Researcher: The target is an HPF/RaiA family ribosome-associated protein from a Saprospiraceae bacterium, with this sequence: MMTVSIQSVHFDADQKLLNYIESKVQSLSRLLKGHKIHARIVLRLEKVSRIQDKIVEIIVDLPKKTCIAKSINKSFDKALAEALGSLKMQARKHMDKLQNE

The starting design is a 74-residue minibinder: MLEIVTNEDHFIRIAPDPDDPGAHIVDLRDRRTRAMLLRYQFKDGRFTPTEAVAPGLIDLARELMDEDVYDLLQ

Computed backbone of the complex, before any changes:
Amino acid sequence: MMTVSIQSVHFDADQKLLNYIESKVQSLSRLLKGHKIHARIVLRLEKVSRIQDKIVEIIVDLPKKTCIAKSINKSFDKALAEALGSLKMQARKHMDKLQNE
Amino acid sequence: MLEIVTNEDHFIRIAPDPDDPGAHIVDLRDRRTRAMLLRYQFKDGRFTPTEAVAPGLIDLARELMDEDVYDLLQ
């Protein structure tokens, strides 16, 4: 099981959004091969763009590597999907490398 | 727009190309200064270099683009 912490910066994220994000991020757990991993999610609103102003940053501490991806999009759902997709690819590659030790 | 940390010195920034629908601008950038070091256009499954501020990093950028970016943009 992985642990997840979610921080919203300078705005209040509702519980529905937080539950959704945690549920989606937990999908990383199947790539972790029983390792205990922490994921930190940071949510921001970007004032520079009115169209793509939702920011999701994901920081995952894997064994021997910290993976970080950040996305900006028109909704937190889309930003999460983009950042999480890239982290899954990074995590799979890194965990495969560790198993070849 | 997506940013991926690739190592302690660099990250990759991926964004739609505003001048070419269906294409992406893909940068290798310095992690501390955030300055663009190399810039590519990705279109039709191909990377085309468009700027090189740090051409000594071309081999590294090619490796990172092939491993970490190509599959994301398919």
């Amino acid at each position: 099981m992985m642990t997840v912490s979610i921080q919203s910066v300078h705005f209040d994220a509702d519980q529905k959004l937080l539950n959704y994000i945690e549920s989606k991020v937990q999908s990383l757990s199947r790539l972790l091969k029983g390792h205990k991993i922490h994921a930190r999610i940071v949510l921001r609103l970007e004032k520079v763009s009115r169209i793509q102003d939702k920011i999701v940053e994901i920081i995952v501490d894997l064994p021997k590597k910290t993976c970080i991806a950040k996305s900006i999009n028109k909704s937190f759902d889309k930003a999460l999907a983009e950042a999480l997709g890239s982290l899954k690819m990074q995590a799979r590659k890194h965990m495969d490398k560790l198993q070849n030790e | 727009m997506l940013e991926i940390v690739t190592n302690e010195d660099h990250f990759i920034r991926i964004a739609p190309d505003p001048d070419d629908p269906g294409a992406h601008i893909v940068d290798l950038r310095d992690r501390r200064t955030r300055a663009m070091l190399l810039r590519y256009q990705f279109k039709d499954g191909r990377f085309t270099p468009t700027e090189a501020v740090a051409p000594g990093l071309i081999d590294l950028a090619r490796e990172l683009m092939d491993e970490d970016v190509y599959d994301l943009l398919q």

Where does it sit?

Modeller: Every structure and outcome here comes from structure prediction, with no binding measured. The binder's first strand pairs with a target strand: binder M1, E3 and V5 make backbone hydrogen bonds with target I72, K70 and I68, respectively. Beside that strand runs a target helix, whose E82, S86 and M89 are covered by L2 from the binder's strand and by D71 and L72 from its helix. Each round starts from the parent sequence, meaning the best design so far.

Researcher: Round 1 is E67Q in the binder's helix, where the glutamate only grazes target K93. What happens?

Modeller: The substitution is predicted to be neutral, so the parent sequence stays. Glutamine brushes K93 just as lightly, which suggests that the negative charge contributes little to so marginal a contact.

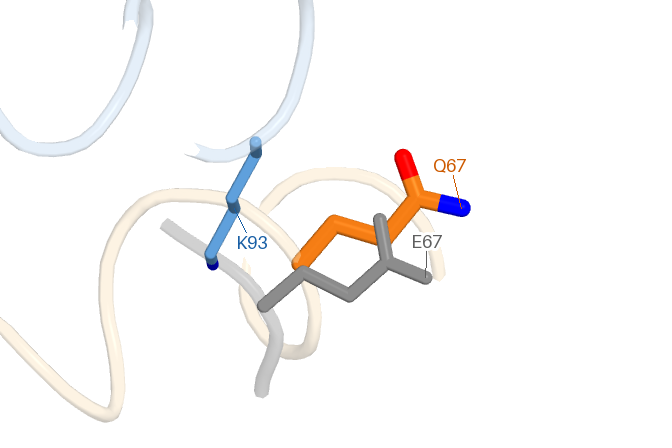
E67Q near target K93, with the old side chain gray, the new one orange and target residues blue. These views use one predicted model apiece and draw its polar contacts as dashes; the text follows the consensus of the predictions, so the two can differ.

Researcher: Round 2 is M1G/V5F. Besides pairing with the target strand, binder M1 rests on target I72 and hydrogen-bonds through its backbone to S71, while binder V5 lies against target I68. How does the pair fare?

Modeller: It is predicted to be deleterious. Both positions keep their strand pairing, and phenylalanine still meets I68. Glycine gives up the packing against I72 and exchanges the S71 bond for one to target Q52. Lost packing, a looser backbone or the bulky ring could each be responsible, and this round cannot separate them.

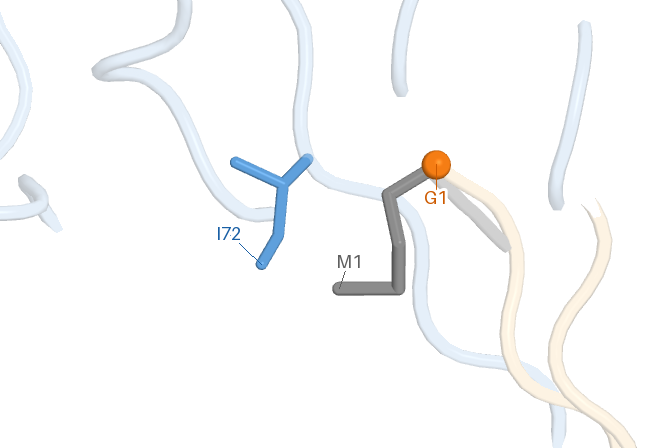
M1G beside target I72.

Researcher: Round 3 changes the valine against target I68 on its own, with V5L. What does that do?

Modeller: Leucine is predicted to be deleterious. It retains the backbone bond and the packing with I68, so the contacts don't explain the result. Valine is compact and branches at its beta carbon, which favors strand geometry, and that may be what leucine lacks.

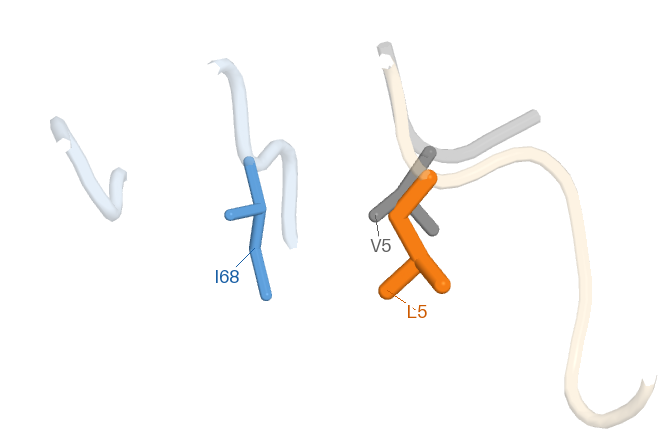
V5L beside target I68.

Researcher: In round 4, L72Y replaces the binder leucine that lies over target S86 and M89. How does tyrosine compare?

Modeller: The effect is predicted to be deleterious. Tyrosine keeps those neighbors and also reaches target G85, so touching more of the target does not guarantee a better design. Its rigid ring and polar hydroxyl may fit between the helices less comfortably than leucine.

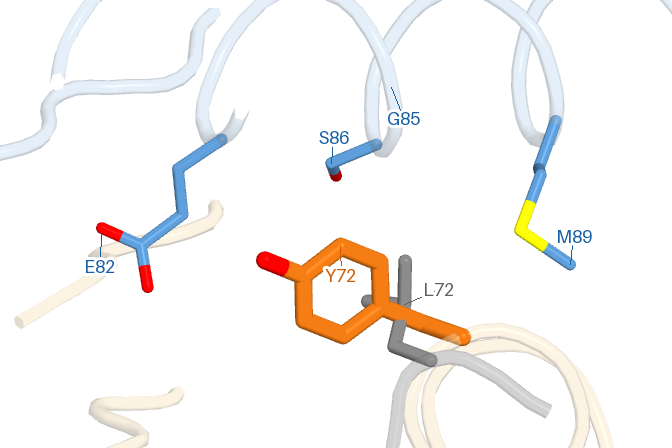
L72Y with target E82, G85, S86 and M89.

Researcher: Round 5 is V5W, again at the valine that pairs with and leans on target I68. What is the result?

Modeller: Tryptophan is predicted to be deleterious, and the binder can no longer be placed reliably, leaving no new contacts to interpret. With the leucine and phenylalanine variants, this suggests that the position accommodates larger side chains poorly.

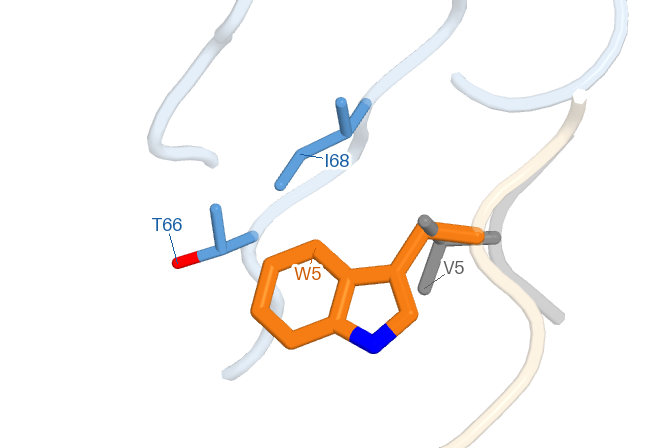
V5W with target T66 and I68.

Researcher: Round 6 is T6V, one step along the binder's strand, where threonine makes no consistent contact with the target. Does it matter?

Modeller: It is predicted to be beneficial, and T6V enters the parent sequence. Valine has no consistent target contact either, so the explanation is probably indirect. Replacing a hydroxyl with a methyl preserves beta branching and might improve the binder's own packing around this strand.

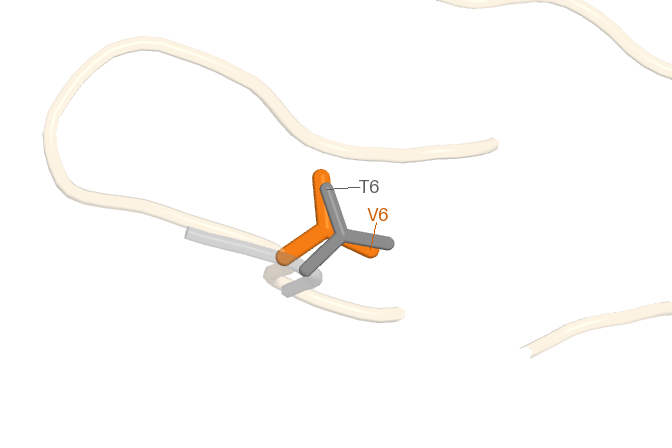
T6V, with no target residue close enough to be drawn.

Researcher: Round 7 is M1F. The methionine lies against target I72, with backbone bonds to that residue and S71. What follows?

Modeller: This one is predicted to be strongly deleterious. Phenylalanine preserves those interactions, but binder I4 loses the contact it has with target S86 in the parent sequence. A stiff ring in place of flexible methionine may shift the strand enough to disturb packing farther along.

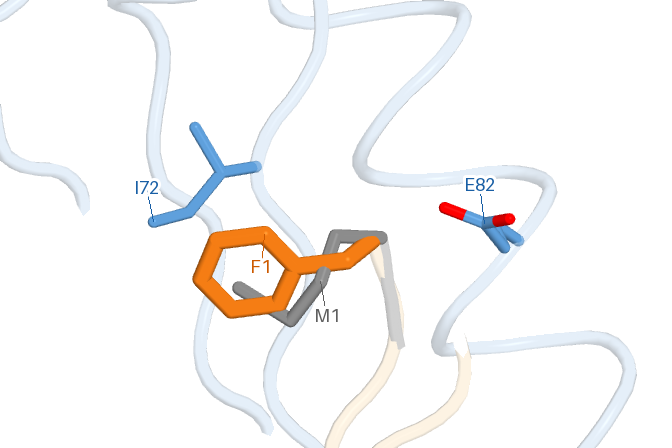
M1F with target I72 and E82.

Researcher: Round 8 puts M65D into the binder's helix, at a methionine with no lasting target contact. How does it come out?

Modeller: Aspartate is predicted to be deleterious. It doesn't engage the target itself, yet the interface rearranges. Binder L64 and D68 now meet target M89 in place of binder D71, binder L2 leaves target E82, and binder E67 loses a backbone bond to target K93. Aspartate is charged and a poor helix former, so it plausibly alters how this helix sits.

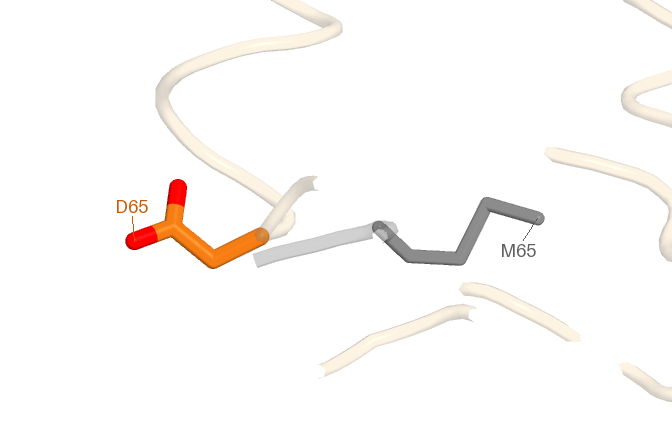
M65D, with the old binder laid onto the new pose and no target residue close enough to be drawn.

Researcher: Round 9 is I4N, at the strand isoleucine that rests against target S86. What is the prediction?

Modeller: The substitution is predicted to be strongly deleterious. Asparagine replaces the packing with a hydrogen bond to S86. That bond probably cannot repay the cost of taking an amide out of water and losing a hydrophobic, strand-favoring side chain.

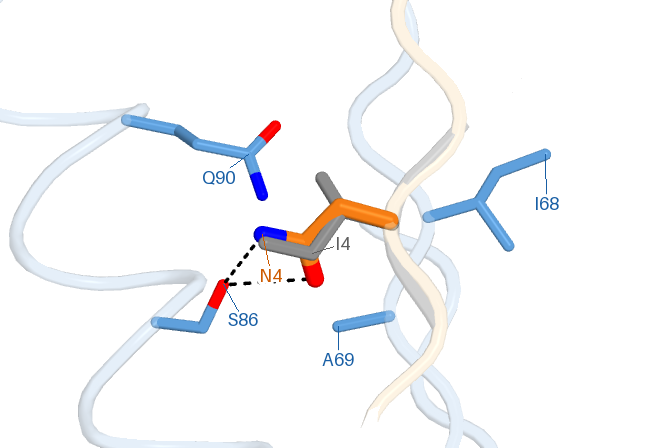
I4N with target I68, A69, S86 and Q90.

Researcher: Round 10 combines G56E/D71E in the binder's helix. The glycine has no regular target partner, and the aspartate touches target M89. What do they do together?

Modeller: They are predicted to be beneficial, and both join T6V in the parent sequence. Binder E71 keeps the M89 contact and adds a salt bridge to target R92, plausibly because glutamate reaches one methylene farther. Binder E56 has no regular partner on the target, but replacing glycine could steady the helix. Neither substitution can be credited alone.

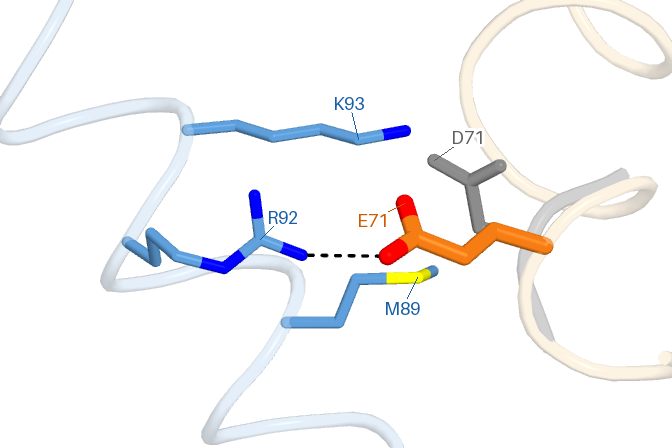
D71E with target M89, R92 and K93.

Researcher: Round 11 is D68E/L72V. Binder D68 just skims target K93, while binder L72 covers target S86 and M89. And the outcome?

Modeller: The combination is predicted to be deleterious. The new glutamate makes only glancing contact with target Q90 and K93. Valine loses S86 and scarcely reaches M89, and binder E71 also slips off M89. The shorter valine may leave this patch underfilled, although the glutamate could share the blame.

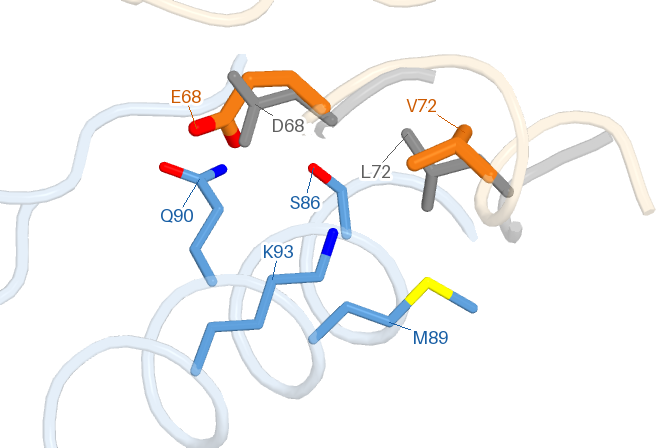
D68E/L72V with target S86, M89, Q90 and K93.

Researcher: Round 12 is D68Y, at that same aspartate on the fringe of target K93. How does it fare?

Modeller: Tyrosine is predicted to be strongly beneficial, so the parent sequence now carries T6V/G56E/D68Y/D71E. The new residue lies against Q90 on the target helix and hydrogen-bonds to K65 on a target strand. It likely suits this spot because the ring offers a broad packing surface while holding a polar group beyond aspartate's reach.

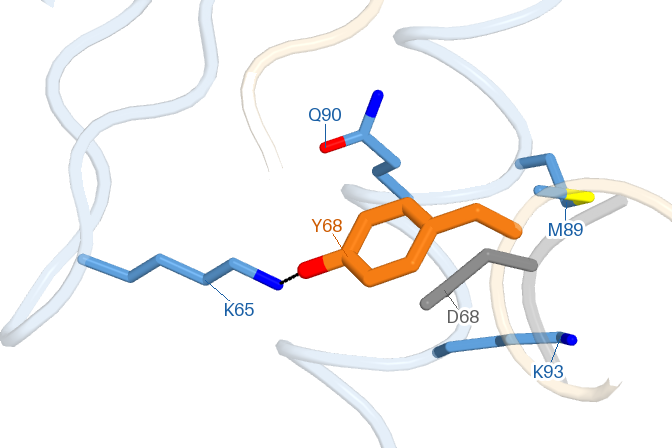
D68Y with target K65, M89, Q90 and K93.

Researcher: Round 13 is L2F. In the parent sequence, this leucine nestles against target E82, A83 and S86. What does phenylalanine do?

Modeller: It is predicted to be strongly deleterious. The ring meets target S71 and E82 but loses A83 and S86. Binder M1 also loses a backbone bond to target E82, and binder E3 stops lying against target K70. The ring appears to fit poorly between the target's strand and helix, unsettling its neighbors.

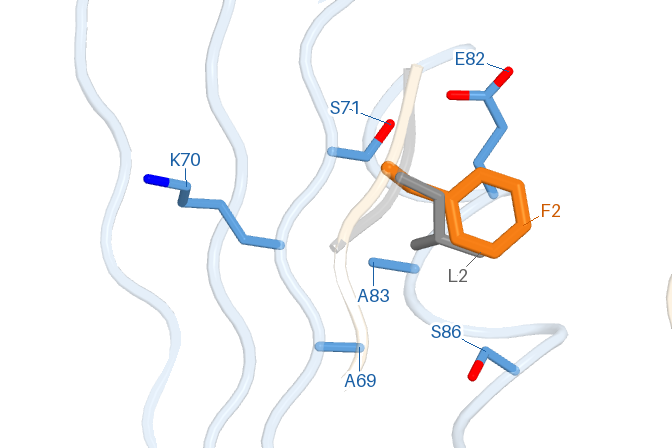
L2F with target S71, E82, A83 and S86 among the surrounding residues.

Researcher: Round 14 is L2P, replacing the same leucine against target E82, A83 and S86. What about proline?

Modeller: Proline is predicted to be strongly deleterious, and no dependable arrangement of the complex emerges. It lacks a backbone NH and restricts backbone angles, so it may distort the pairing strand while also removing leucine's packing.

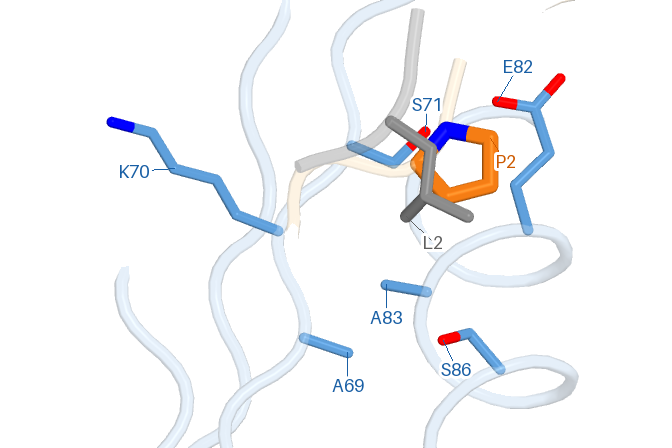
L2P with nearby target residues, including E82, A83 and S86.

Researcher: And round 15, L2D, where the leucine again starts out touching target E82, A83 and S86?

Modeller: That too is predicted to be strongly deleterious, with the binder's placement left uncertain. Aspartate would put a negative charge near E82 and supply little nonpolar surface. Together, the substitutions here suggest a need for both leucine's hydrophobicity and its shape.

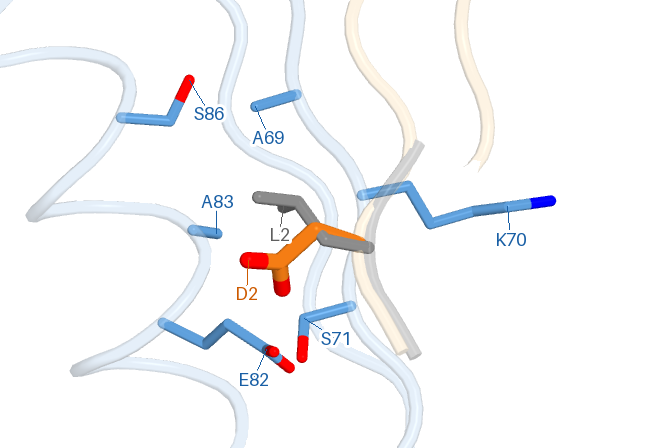
L2D laid onto the earlier design's pose, with target residues including E82, A83 and S86.

Researcher: Round 16 is M65L, back at the helix methionine without a persistent target contact. What happens?

Modeller: Leucine is predicted to be neutral, and the parent sequence keeps methionine. No persistent contact appears. Since leucine is tolerated where aspartate is not, a nonpolar, helix-friendly residue probably serves the binder's own structure here.

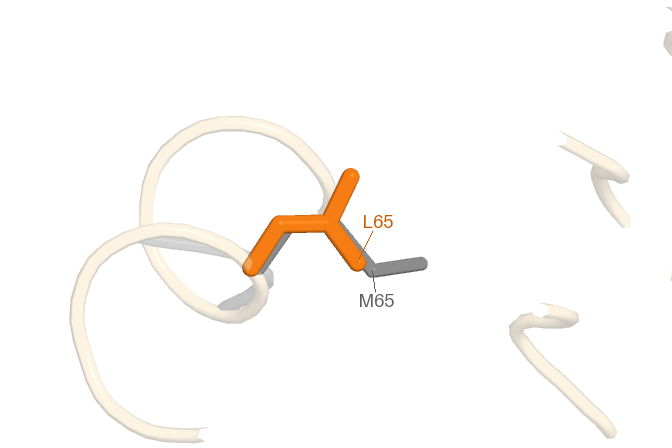
M65L, with no target residue near enough to show.

Researcher: Round 17 is E3D. The glutamate pairs backbones with target K70, lies along it and forms a salt bridge with it. How does aspartate compare?

Modeller: The change is predicted to be neutral and is not carried forward. The backbone pairing survives, but the packing and salt bridge go, as does the backbone bond from binder M1 to target E82. This salt bridge may be worth little, perhaps because water competes for both charges.

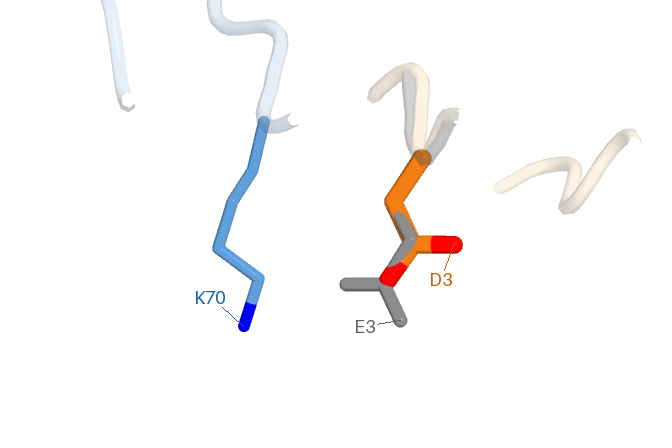
E3D beside target K70.

Researcher: Round 18 is M1Y/I4H. Binder M1 rests on target I72, with backbone bonds to it, S71 and E82, and binder I4 meets target S86. What is the effect?

Modeller: The pair is predicted to be strongly deleterious, and the modelled complex is too uncertain to read contacts from. The separate effects are unknown, but the result agrees with the earlier penalties for a ring at position 1 and a polar residue at position 4.

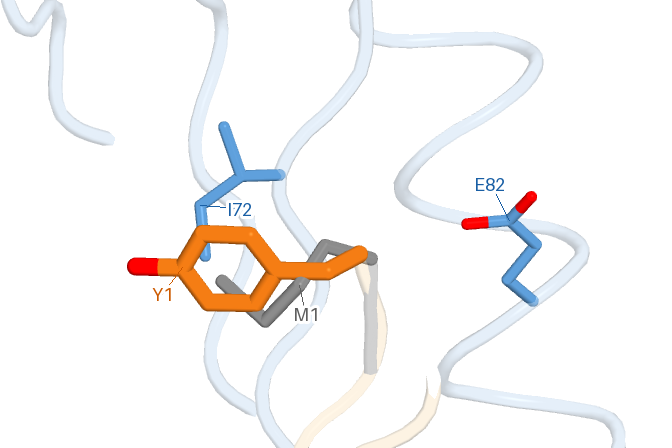
M1Y with target I72 and E82.

Researcher: Which design is best overall?

Modeller: The one carrying T6V/G56E/D68Y/D71E. Together these are predicted to be strongly beneficial relative to the start, and the interface is modelled with confidence. Its sequence is: MLEIVVNEDHFIRIAPDPDDPGAHIVDLRDRRTRAMLLRYQFKDGRFTPTEAVAPELIDLARELMDEYVYELLQ

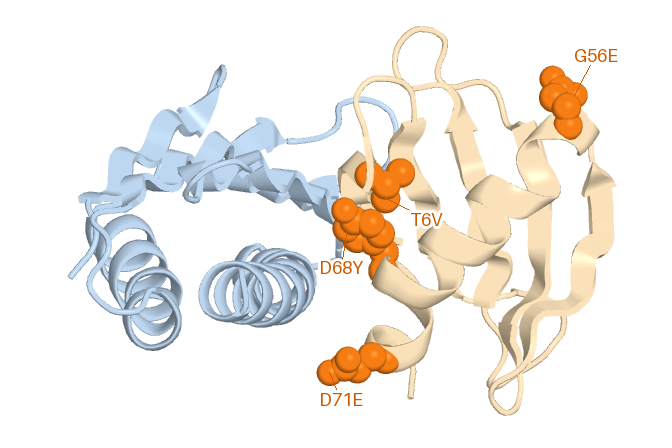
The whole final complex, with the target pale blue, the binder pale orange and side chains that differ from the start as orange spheres.

Researcher: What does this target want from a binder?

Modeller: The predictions favor a strand that pairs with target I68, K70 and I72 and carries well-fitting nonpolar side chains. On the binder, that means flexible M1 over target I72, L2 against target E82, A83 and S86, I4 against target S86, and compact V5 on target I68. Binder position 3 can spare its salt bridge with the backbone pairing intact.

On the binder's helix, they favor Y68 spanning target K65 and Q90, and medium-sized L72 at target S86. Binder E71 lies against target M89 and forms salt bridges with R92 and K93 in the final model, though its benefit is seen only alongside G56E. Away from direct contact, they favor valine at binder position 6 and methionine or leucine at 65.

They disfavor rings at binder positions 1, 2 and 72, proline or aspartate at 2, polar replacements at 4, extra bulk at 5 and aspartate at 65. The largest predicted penalties come from disturbing binder M1, L2 and I4, so their fit is the first thing to preserve.